The surface of the target covered by this antibody was made entirely of loops. One was a largely hydrophobic stretch of isoleucine, valine and alanine, opened by an aspartate and closed by a lysine. Beside it lay a segment near the N-terminus carrying an arginine and an isoleucine, and a segment near the C-terminus in which a glutamate, a leucine and a proline led into a lysine and an asparagine. A binder here had to cover greasy patches and also answer several charges. The target was a deaminase, and the sequence may represent one domain of it. Every structure and every binding effect described below was calculated; none was measured.

The target sequence was: MAARSKSVFTNEAPRPIGPYSQAIVCGDFVFCSGQIGLDPIAGVIVGKTAGEQAERALLNLRAVLNTAGSELSHVVKVTLYLKSMKDFDEVNQVYARHFSDGKPARSTVEVSELPKNALVEIDAIAEVR

The starting antibody, given as its heavy (H:) and light (L:) variable domains, was: VH: EVQLQQSGAELVRPGALVKLSCKASGFIFTSSNIHWVKQRPEQGLELIGWIDLWEGVAIYDPKFQDKASITADTSSNTAYLQLSSLTSEDTAVYYCARIADDMEIYWGQGTTLTVSS VL: DIKMTQSPSSMSASLGESVTITCKASRDIKNYLSWYQQKPWKSPKTLIYYSNRLADGVPSRFSGSGSGQDYSLTISSLESDDTATYYCLQYYLQIWTFGSGTKLELK

Numbering ran sequentially along each chain. In the starting model, H:Trp54 lay across Glu113, Leu114, Pro115 and Lys116 of the target, while H:Asp52 formed a salt bridge with Lys116. H:Trp50, H:Asp52, H:Glu55, H:Val57 and H:Ile59 surrounded Ile17. H:Ile99 and H:Met103 covered the hydrophobic loop around Ala42, and H:Asp101 paired with Lys48. From the light chain, L:Tyr32 and L:Tyr92 packed against Ile41, and L:Gln94 against Arg15.

The first design combined H:I59S + L:L93Y. H:Ile59, in CDR-H2, packed on Ile17, and L:Leu93, in CDR-L3, made only slight contact with Arg15 and Ile41. The pair was predicted to weaken binding greatly, and the parent was kept. Neither new side chain held a lasting contact, and H:Trp50 also lost its packing on Ile17. Serine is small and polar, so it probably could not replace the greasy surface that isoleucine had offered.

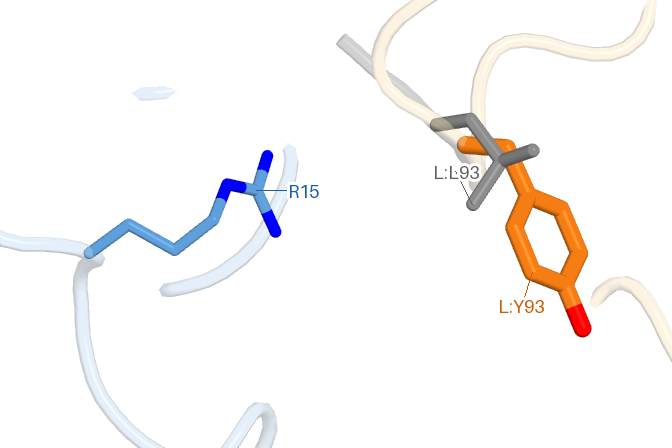
Close-up of L:L93Y, with the old side chain in gray, the new one in orange and the target's Arg15 in blue. Only one of the repeated predictions is pictured each time, with dashes for its possible hydrogen bonds; the description keeps to bonds found in a majority of the models.

H:S31W + H:W54I altered two neighbouring heavy-chain loops. H:Ser31 packed on Lys116, and H:Trp54 covered the segment from Glu113 to Lys116. Predicted binding was far weaker, so the parent stood. The model gave no reliable placement for either new residue, and the contacts therefore cannot explain the result. One plausible factor is that isoleucine has much less surface than tryptophan to spread over that segment.

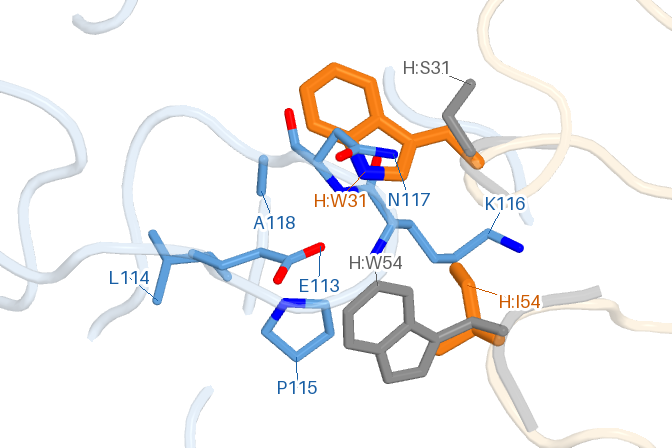
Close-up of H:W54I and H:S31W, the variant laid onto the earlier design's pose, with the target's Glu113, Leu114, Pro115, Lys116, Asn117 and Ala118.

H:D52N + L:L93F came next. H:Asp52 packed on Ile17 and formed the salt bridge with Lys116; L:Leu93 grazed Arg15 and Ile41. This design scored far below the parent and was set aside. Its interface was not modelled with confidence, so the cause stayed open, as did the share owed to each substitution. Asparagine is close to aspartate in size but carries no charge to offer Lys116.

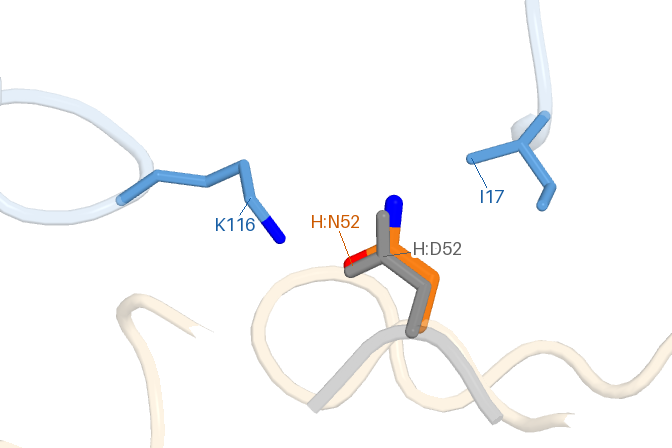
Close-up of H:D52N beside the target's Ile17 and Lys116.

In H:S32N + L:Y92T, the heavy-chain change fell in CDR-H1, where H:Ser32 lightly touched Lys116, and the light-chain change in CDR-L3, where L:Tyr92 packed on Ile41. The two together were predicted to strengthen binding, and both were carried forward. H:Asn32 touched Lys116 as lightly as serine had, and L:Thr92 still packed on Ile41. The neighbouring H:Asn33 gained a side-chain hydrogen bond to the backbone of Gly43. The smaller threonine may have let the surroundings settle more closely, though the pair was never separated.

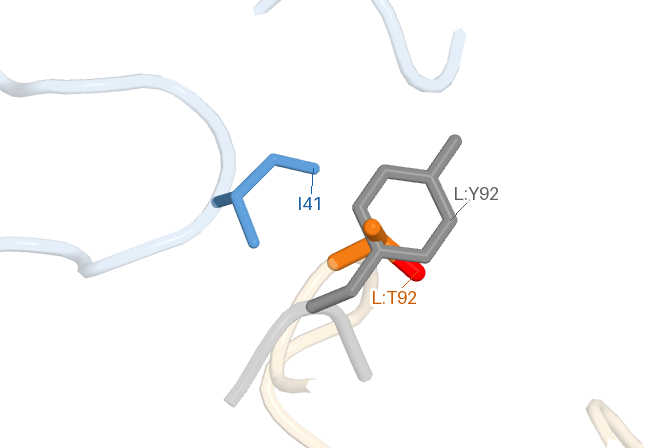
Close-up of L:Y92T beside the target's Ile41.

H:V57I + L:L93F returned to the edge of CDR-H2 and the tip of CDR-L3. H:Val57 packed on Ile17, and L:Leu93 had slight contact with Asn11, Arg15 and Ile41. Predicted binding was stronger, and both substitutions joined the parent. L:Phe93 now packed firmly on those three residues, its backbone hydrogen-bonded to that of Ile41, and the side chain of L:Gln94 reached the backbone of Ala42. H:Ile57 touched Ile17 and Gly18 only lightly, while H:Asn33 lost its bond to Gly43 and H:Ile99 its packing on Ala42. The broad aromatic ring at L:93 is the likelier source of the gain, but the pairing leaves this unproven.

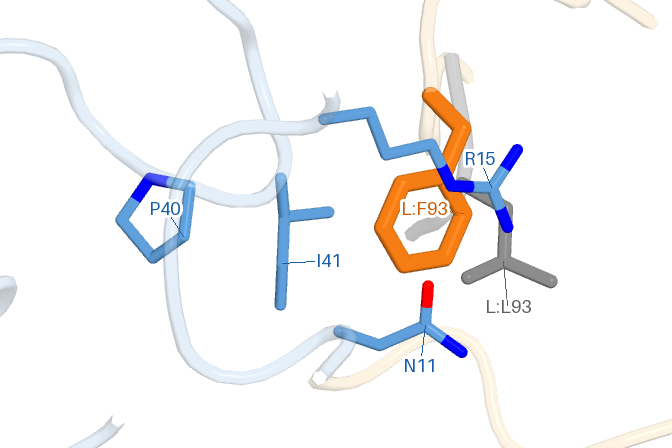
Close-up of L:L93F beside the target's Asn11, Arg15, Pro40 and Ile41.

Two CDR-H1 residues changed in H:I28L + H:N33T. H:Ile28 packed on Asn117, and H:Asn33 hydrogen-bonded to Lys116. The design was expected to hurt binding, and the parent was retained. H:Leu28 packed on Asn117 as before, but H:Thr33 had no lasting contact, and L:Gln94 lost its bond to Ala42. Threonine lacks the amide group of asparagine, which may account for the missing bond to Lys116.

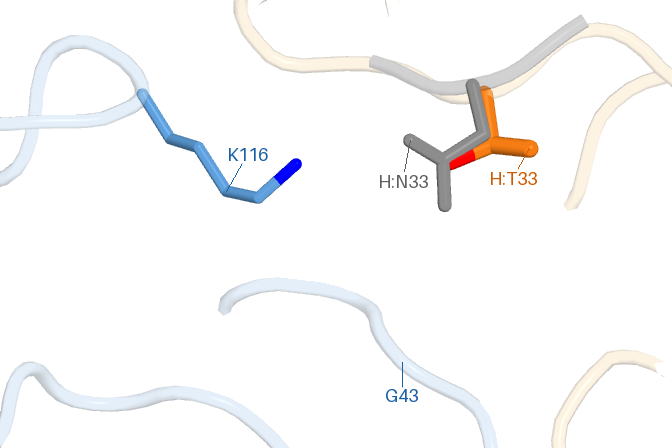
Close-up of H:N33T beside the target's Gly43 and Lys116.

H:I28L appeared again in H:I28L + H:I99K. H:Ile28 still packed on Asn117, and H:Ile99, in CDR-H3, packed on Val44. The computed effect was a large loss, and neither substitution was kept. No trustworthy arrangement of the new side chains emerged. The likeliest reason is the positive charge that lysine would bring to a greasy patch.

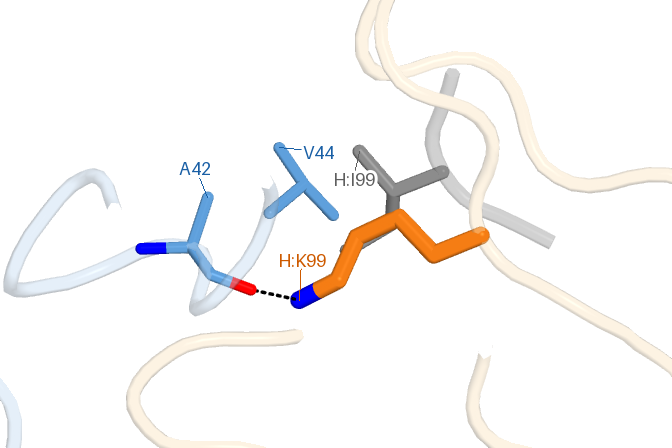
Close-up of H:I99K beside the target's Ala42 and Val44.

In H:D52L + H:M103F, H:Asp52 packed on Ile17 and held its salt bridge with Lys116, and H:Met103 packed on Asp39, Ala42 and Val44. Together they were predicted to improve binding, and both became part of the parent. H:Leu52 kept the packing on Ile17 but lost the charge pair, which H:Glu55 took up with Lys116 instead. H:Phe103 kept its predecessor's contacts and extended them to Val46, while H:Asn33 gave up its bond to Lys116. More greasy surface against a hydrophobic loop, with the lysine still paired, offers a reasonable explanation, without showing which substitution mattered more.

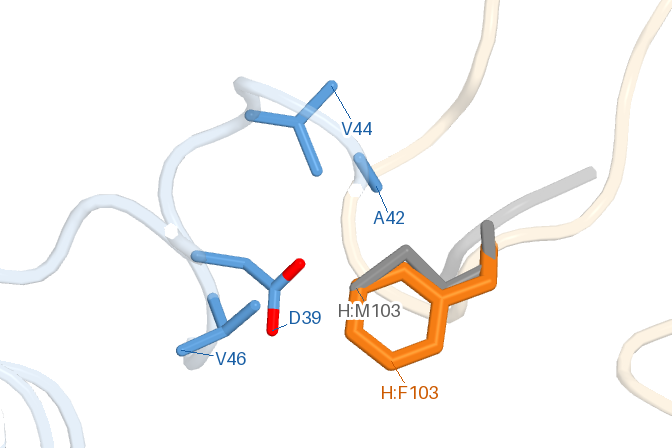
Close-up of H:M103F beside the target's Asp39, Ala42, Val44 and Val46.

L:S51A + L:T92Y followed. L:Ser51, in CDR-L2, had no lasting contact with the target, and L:Thr92 packed on Ile41; the second change restored the starting residue. The design scored far below the parent, which was left unaltered. L:Tyr92 packed on Ile41 just as threonine had, yet H:Phe103 lost Val46, L:Lys30 lost Ile41 and L:Tyr32 lost Ala42. The bulk of tyrosine may have disturbed these neighbours.

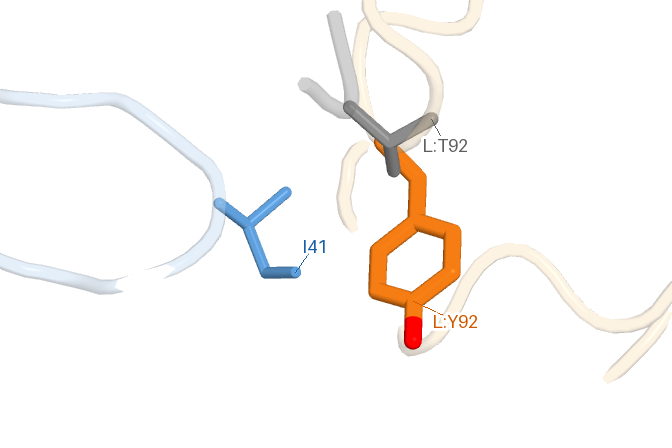
Close-up of L:T92Y beside the target's Ile41.

H:I99V + H:F103W resized two CDR-H3 side chains. H:Ile99 packed on Val44, and H:Phe103 on Asp39, Ala42, Val44 and Val46. Predicted binding was weaker, and the parent went on unchanged. H:Val99 held its contact with Val44. H:Trp103 gained a hydrogen bond to Asp39 but no longer packed on Ala42 or Val44, and L:Gln94 lost its bond to Ala42. The larger tryptophan ring probably fitted the small residues of this loop less well.

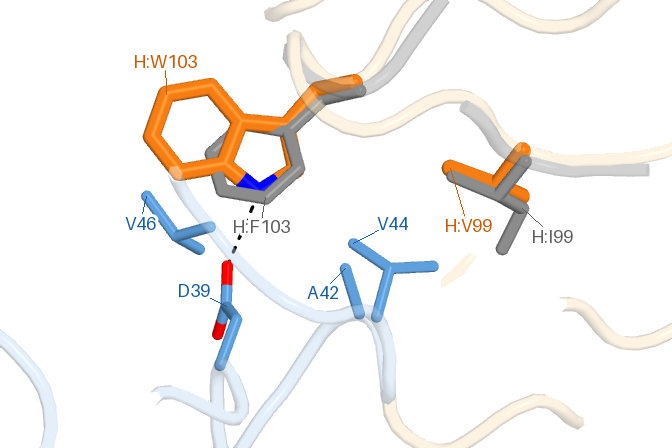
Close-up of H:F103W and H:I99V beside the target's Asp39, Ala42, Val44 and Val46.

For H:N33D + H:W54L, the parent residues were H:Asn33, by now hydrogen-bonded to the backbone of Gly43, and H:Trp54, packed on Glu113, Pro115 and Lys116. The combination was predicted to weaken binding severely and was dropped. H:Asp33 formed a salt bridge with Lys116, but H:Glu55 lost its own, so a charge pair was exchanged rather than added. H:Leu54 packed only on Pro115, as might be expected of a side chain smaller than tryptophan.

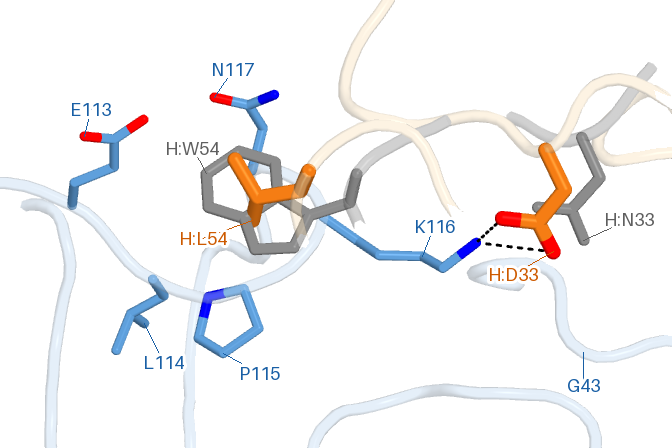
Close-up of H:W54L and H:N33D beside the target's Gly43, Glu113, Leu114, Pro115, Lys116 and Asn117.

H:T30N + H:S31D altered adjacent positions in CDR-H1. H:Thr30 hydrogen-bonded to Asn117, and H:Ser31 bonded both to Asn117 and to the backbone of Lys116. A large loss of binding was computed, and the parent remained. H:Asn30 had no stable contact; H:Asp31 kept Asn117 but lost the backbone of Lys116. The missing hydrogen bonds probably contributed, and the negative charge near a lysine did not make up for them.

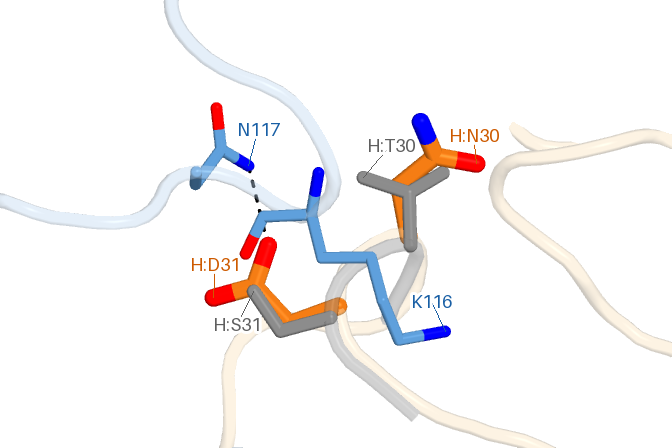
Close-up of H:S31D and H:T30N beside the target's Lys116 and Asn117.

H:W54K + L:F93W changed two large aromatic residues. H:Trp54 packed on Glu113, Pro115 and Lys116, and L:Phe93 on Asn11, Arg15 and Ile41. This design, too, was predicted to bind far more weakly, and the parent was kept. On paper the new contacts looked rich: H:Lys54 paired with Glu113, and L:Trp93 bonded to the backbone of Pro40. H:Glu55, however, lost its salt bridge with Lys116. The contacts as a whole do not account for so large a drop.

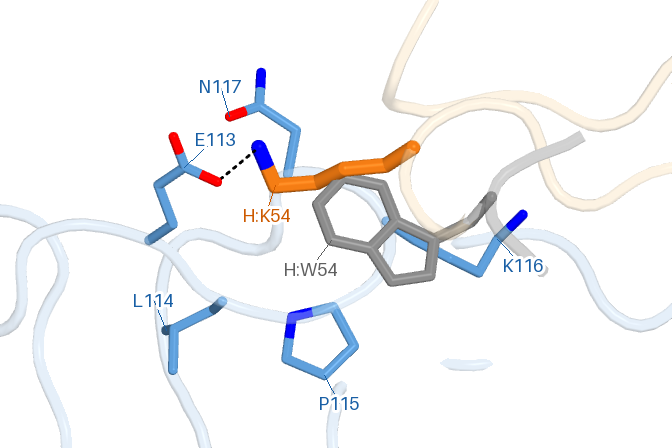
Close-up of H:W54K beside the target's Glu113, Leu114, Pro115, Lys116 and Asn117.

In H:L52H + H:E55R, H:Leu52 packed on Ile17, and H:Glu55 did the same while holding the salt bridge with Lys116. The pair was expected to weaken binding, and neither substitution was adopted. H:His52 still packed on Ile17, and H:Asn33 regained a bond to Lys116, but H:Arg55 had no lasting contact. Arginine and lysine are both positive, so repulsion probably replaced attraction.

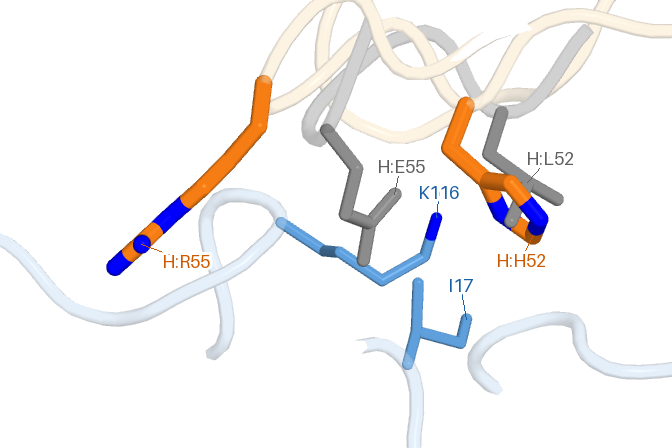
Close-up of H:E55R and H:L52H beside the target's Ile17 and Lys116.

H:S31N + L:Y91A paired the hydrogen-bonding H:Ser31, which held Asn117 and the backbone of Lys116, with L:Tyr91, which lightly touched Ile41 and Ala42. Predicted binding fell far below that of the parent, which stood. H:Asn31 kept Asn117 but not the backbone of Lys116, and L:Ala91 barely reached Ile41. The lost hydrogen bond and the lost aromatic bulk are both possible causes.

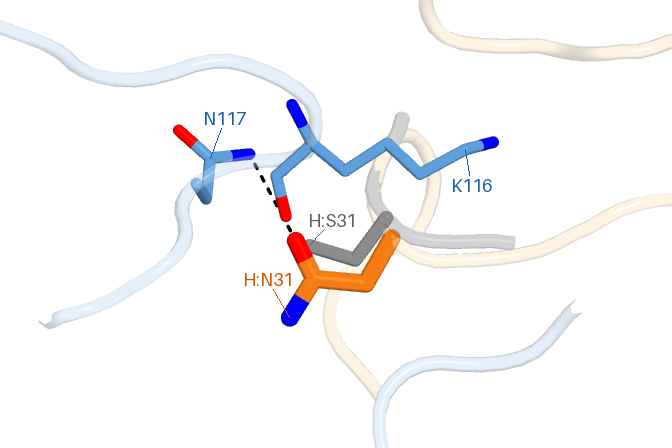
Close-up of H:S31N beside the target's Lys116 and Asn117.

H:I99S + L:F93I reduced two hydrophobic contacts. H:Ile99 packed on Val44, and L:Phe93 on Asn11, Arg15 and Ile41. The computed loss was again large, and the parent was not replaced. The new residues could not be placed with confidence. Less greasy surface at both positions is a plausible reason, but no contacts were available to support it.

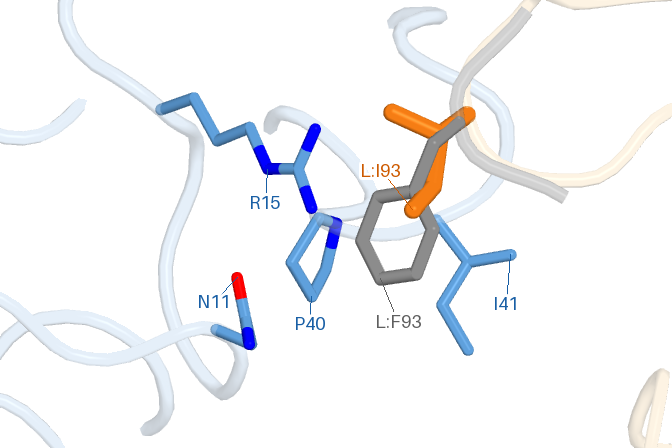
Close-up of L:F93I beside the target's Asn11, Arg15, Pro40 and Ile41.

H:T30D + L:Y32W involved H:Thr30, hydrogen-bonded to Asn117, and L:Tyr32, which bonded to Asp39 and packed on Asp39, Ile41 and Ala42. The design scored far below the parent and was not taken up. H:Asp30 only brushed Asn117, and L:Trp32 kept the packing but lost the bond to Asp39. Tryptophan has no hydroxyl group, which may explain that second loss.

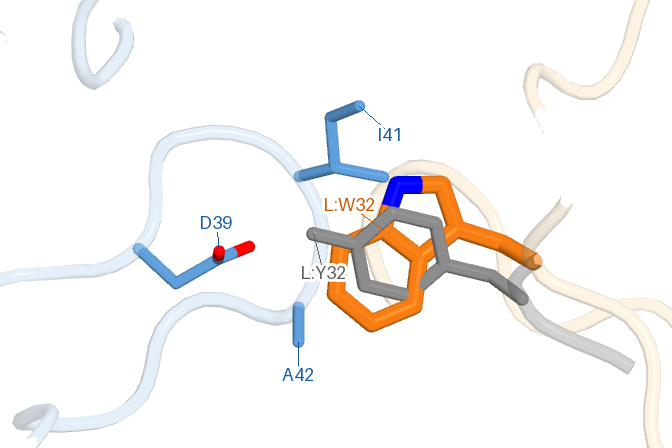
Close-up of L:Y32W beside the target's Asp39, Ile41 and Ala42.

The best design overall was therefore the parent reached with H:D52L + H:M103F, which also carried H:S32N, H:V57I, L:Y92T and L:L93F. Its predicted binding was far stronger than that of the starting antibody, and its interface was modelled with confidence. Its sequence was: VH: EVQLQQSGAELVRPGALVKLSCKASGFIFTSNNIHWVKQRPEQGLELIGWILLWEGIAIYDPKFQDKASITADTSSNTAYLQLSSLTSEDTAVYYCARIADDFEIYWGQGTTLTVSS VL: DIKMTQSPSSMSASLGESVTITCKASRDIKNYLSWYQQKPWKSPKTLIYYSNRLADGVPSRFSGSGSGQDYSLTISSLESDDTATYYCLQYTFQIWTFGSGTKLELK

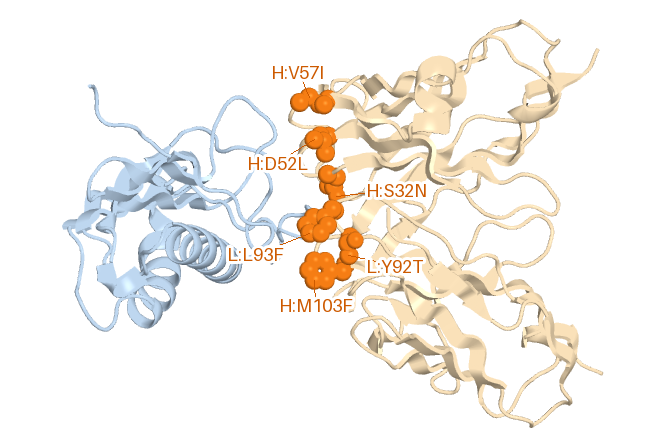
The whole final complex, with the target in pale blue, the binder in pale orange and the side chains that differ from the start as orange spheres.

Taken together, the predictions favored a binder that met the hydrophobic loop with greasy side chains of fitting size: isoleucine at H:99 and phenylalanine at H:103. Lysine or serine at H:99 accompanied large losses. At L:93 they favored phenylalanine, since designs with tyrosine, tryptophan or isoleucine there all fared far worse, and at L:92 the compact threonine over tyrosine. Against the C-terminal segment they favored tryptophan at H:54; isoleucine, leucine and lysine each came with a large loss. Lys116 appeared to want a negative partner, supplied in the final design by H:Glu55, which left H:52 free to carry leucine against Ile17. Small hydrogen-bonding residues suited the rim near Asn117, with threonine at H:30 and serine at H:31, and asparagine served best at H:33. The predictions advised against positive charge at H:99 or H:55, and against trading a hydrogen bond at the rim for a larger or charged side chain. Since the substitutions were always made in pairs, each of these preferences remains an inference about a position, not an isolated effect.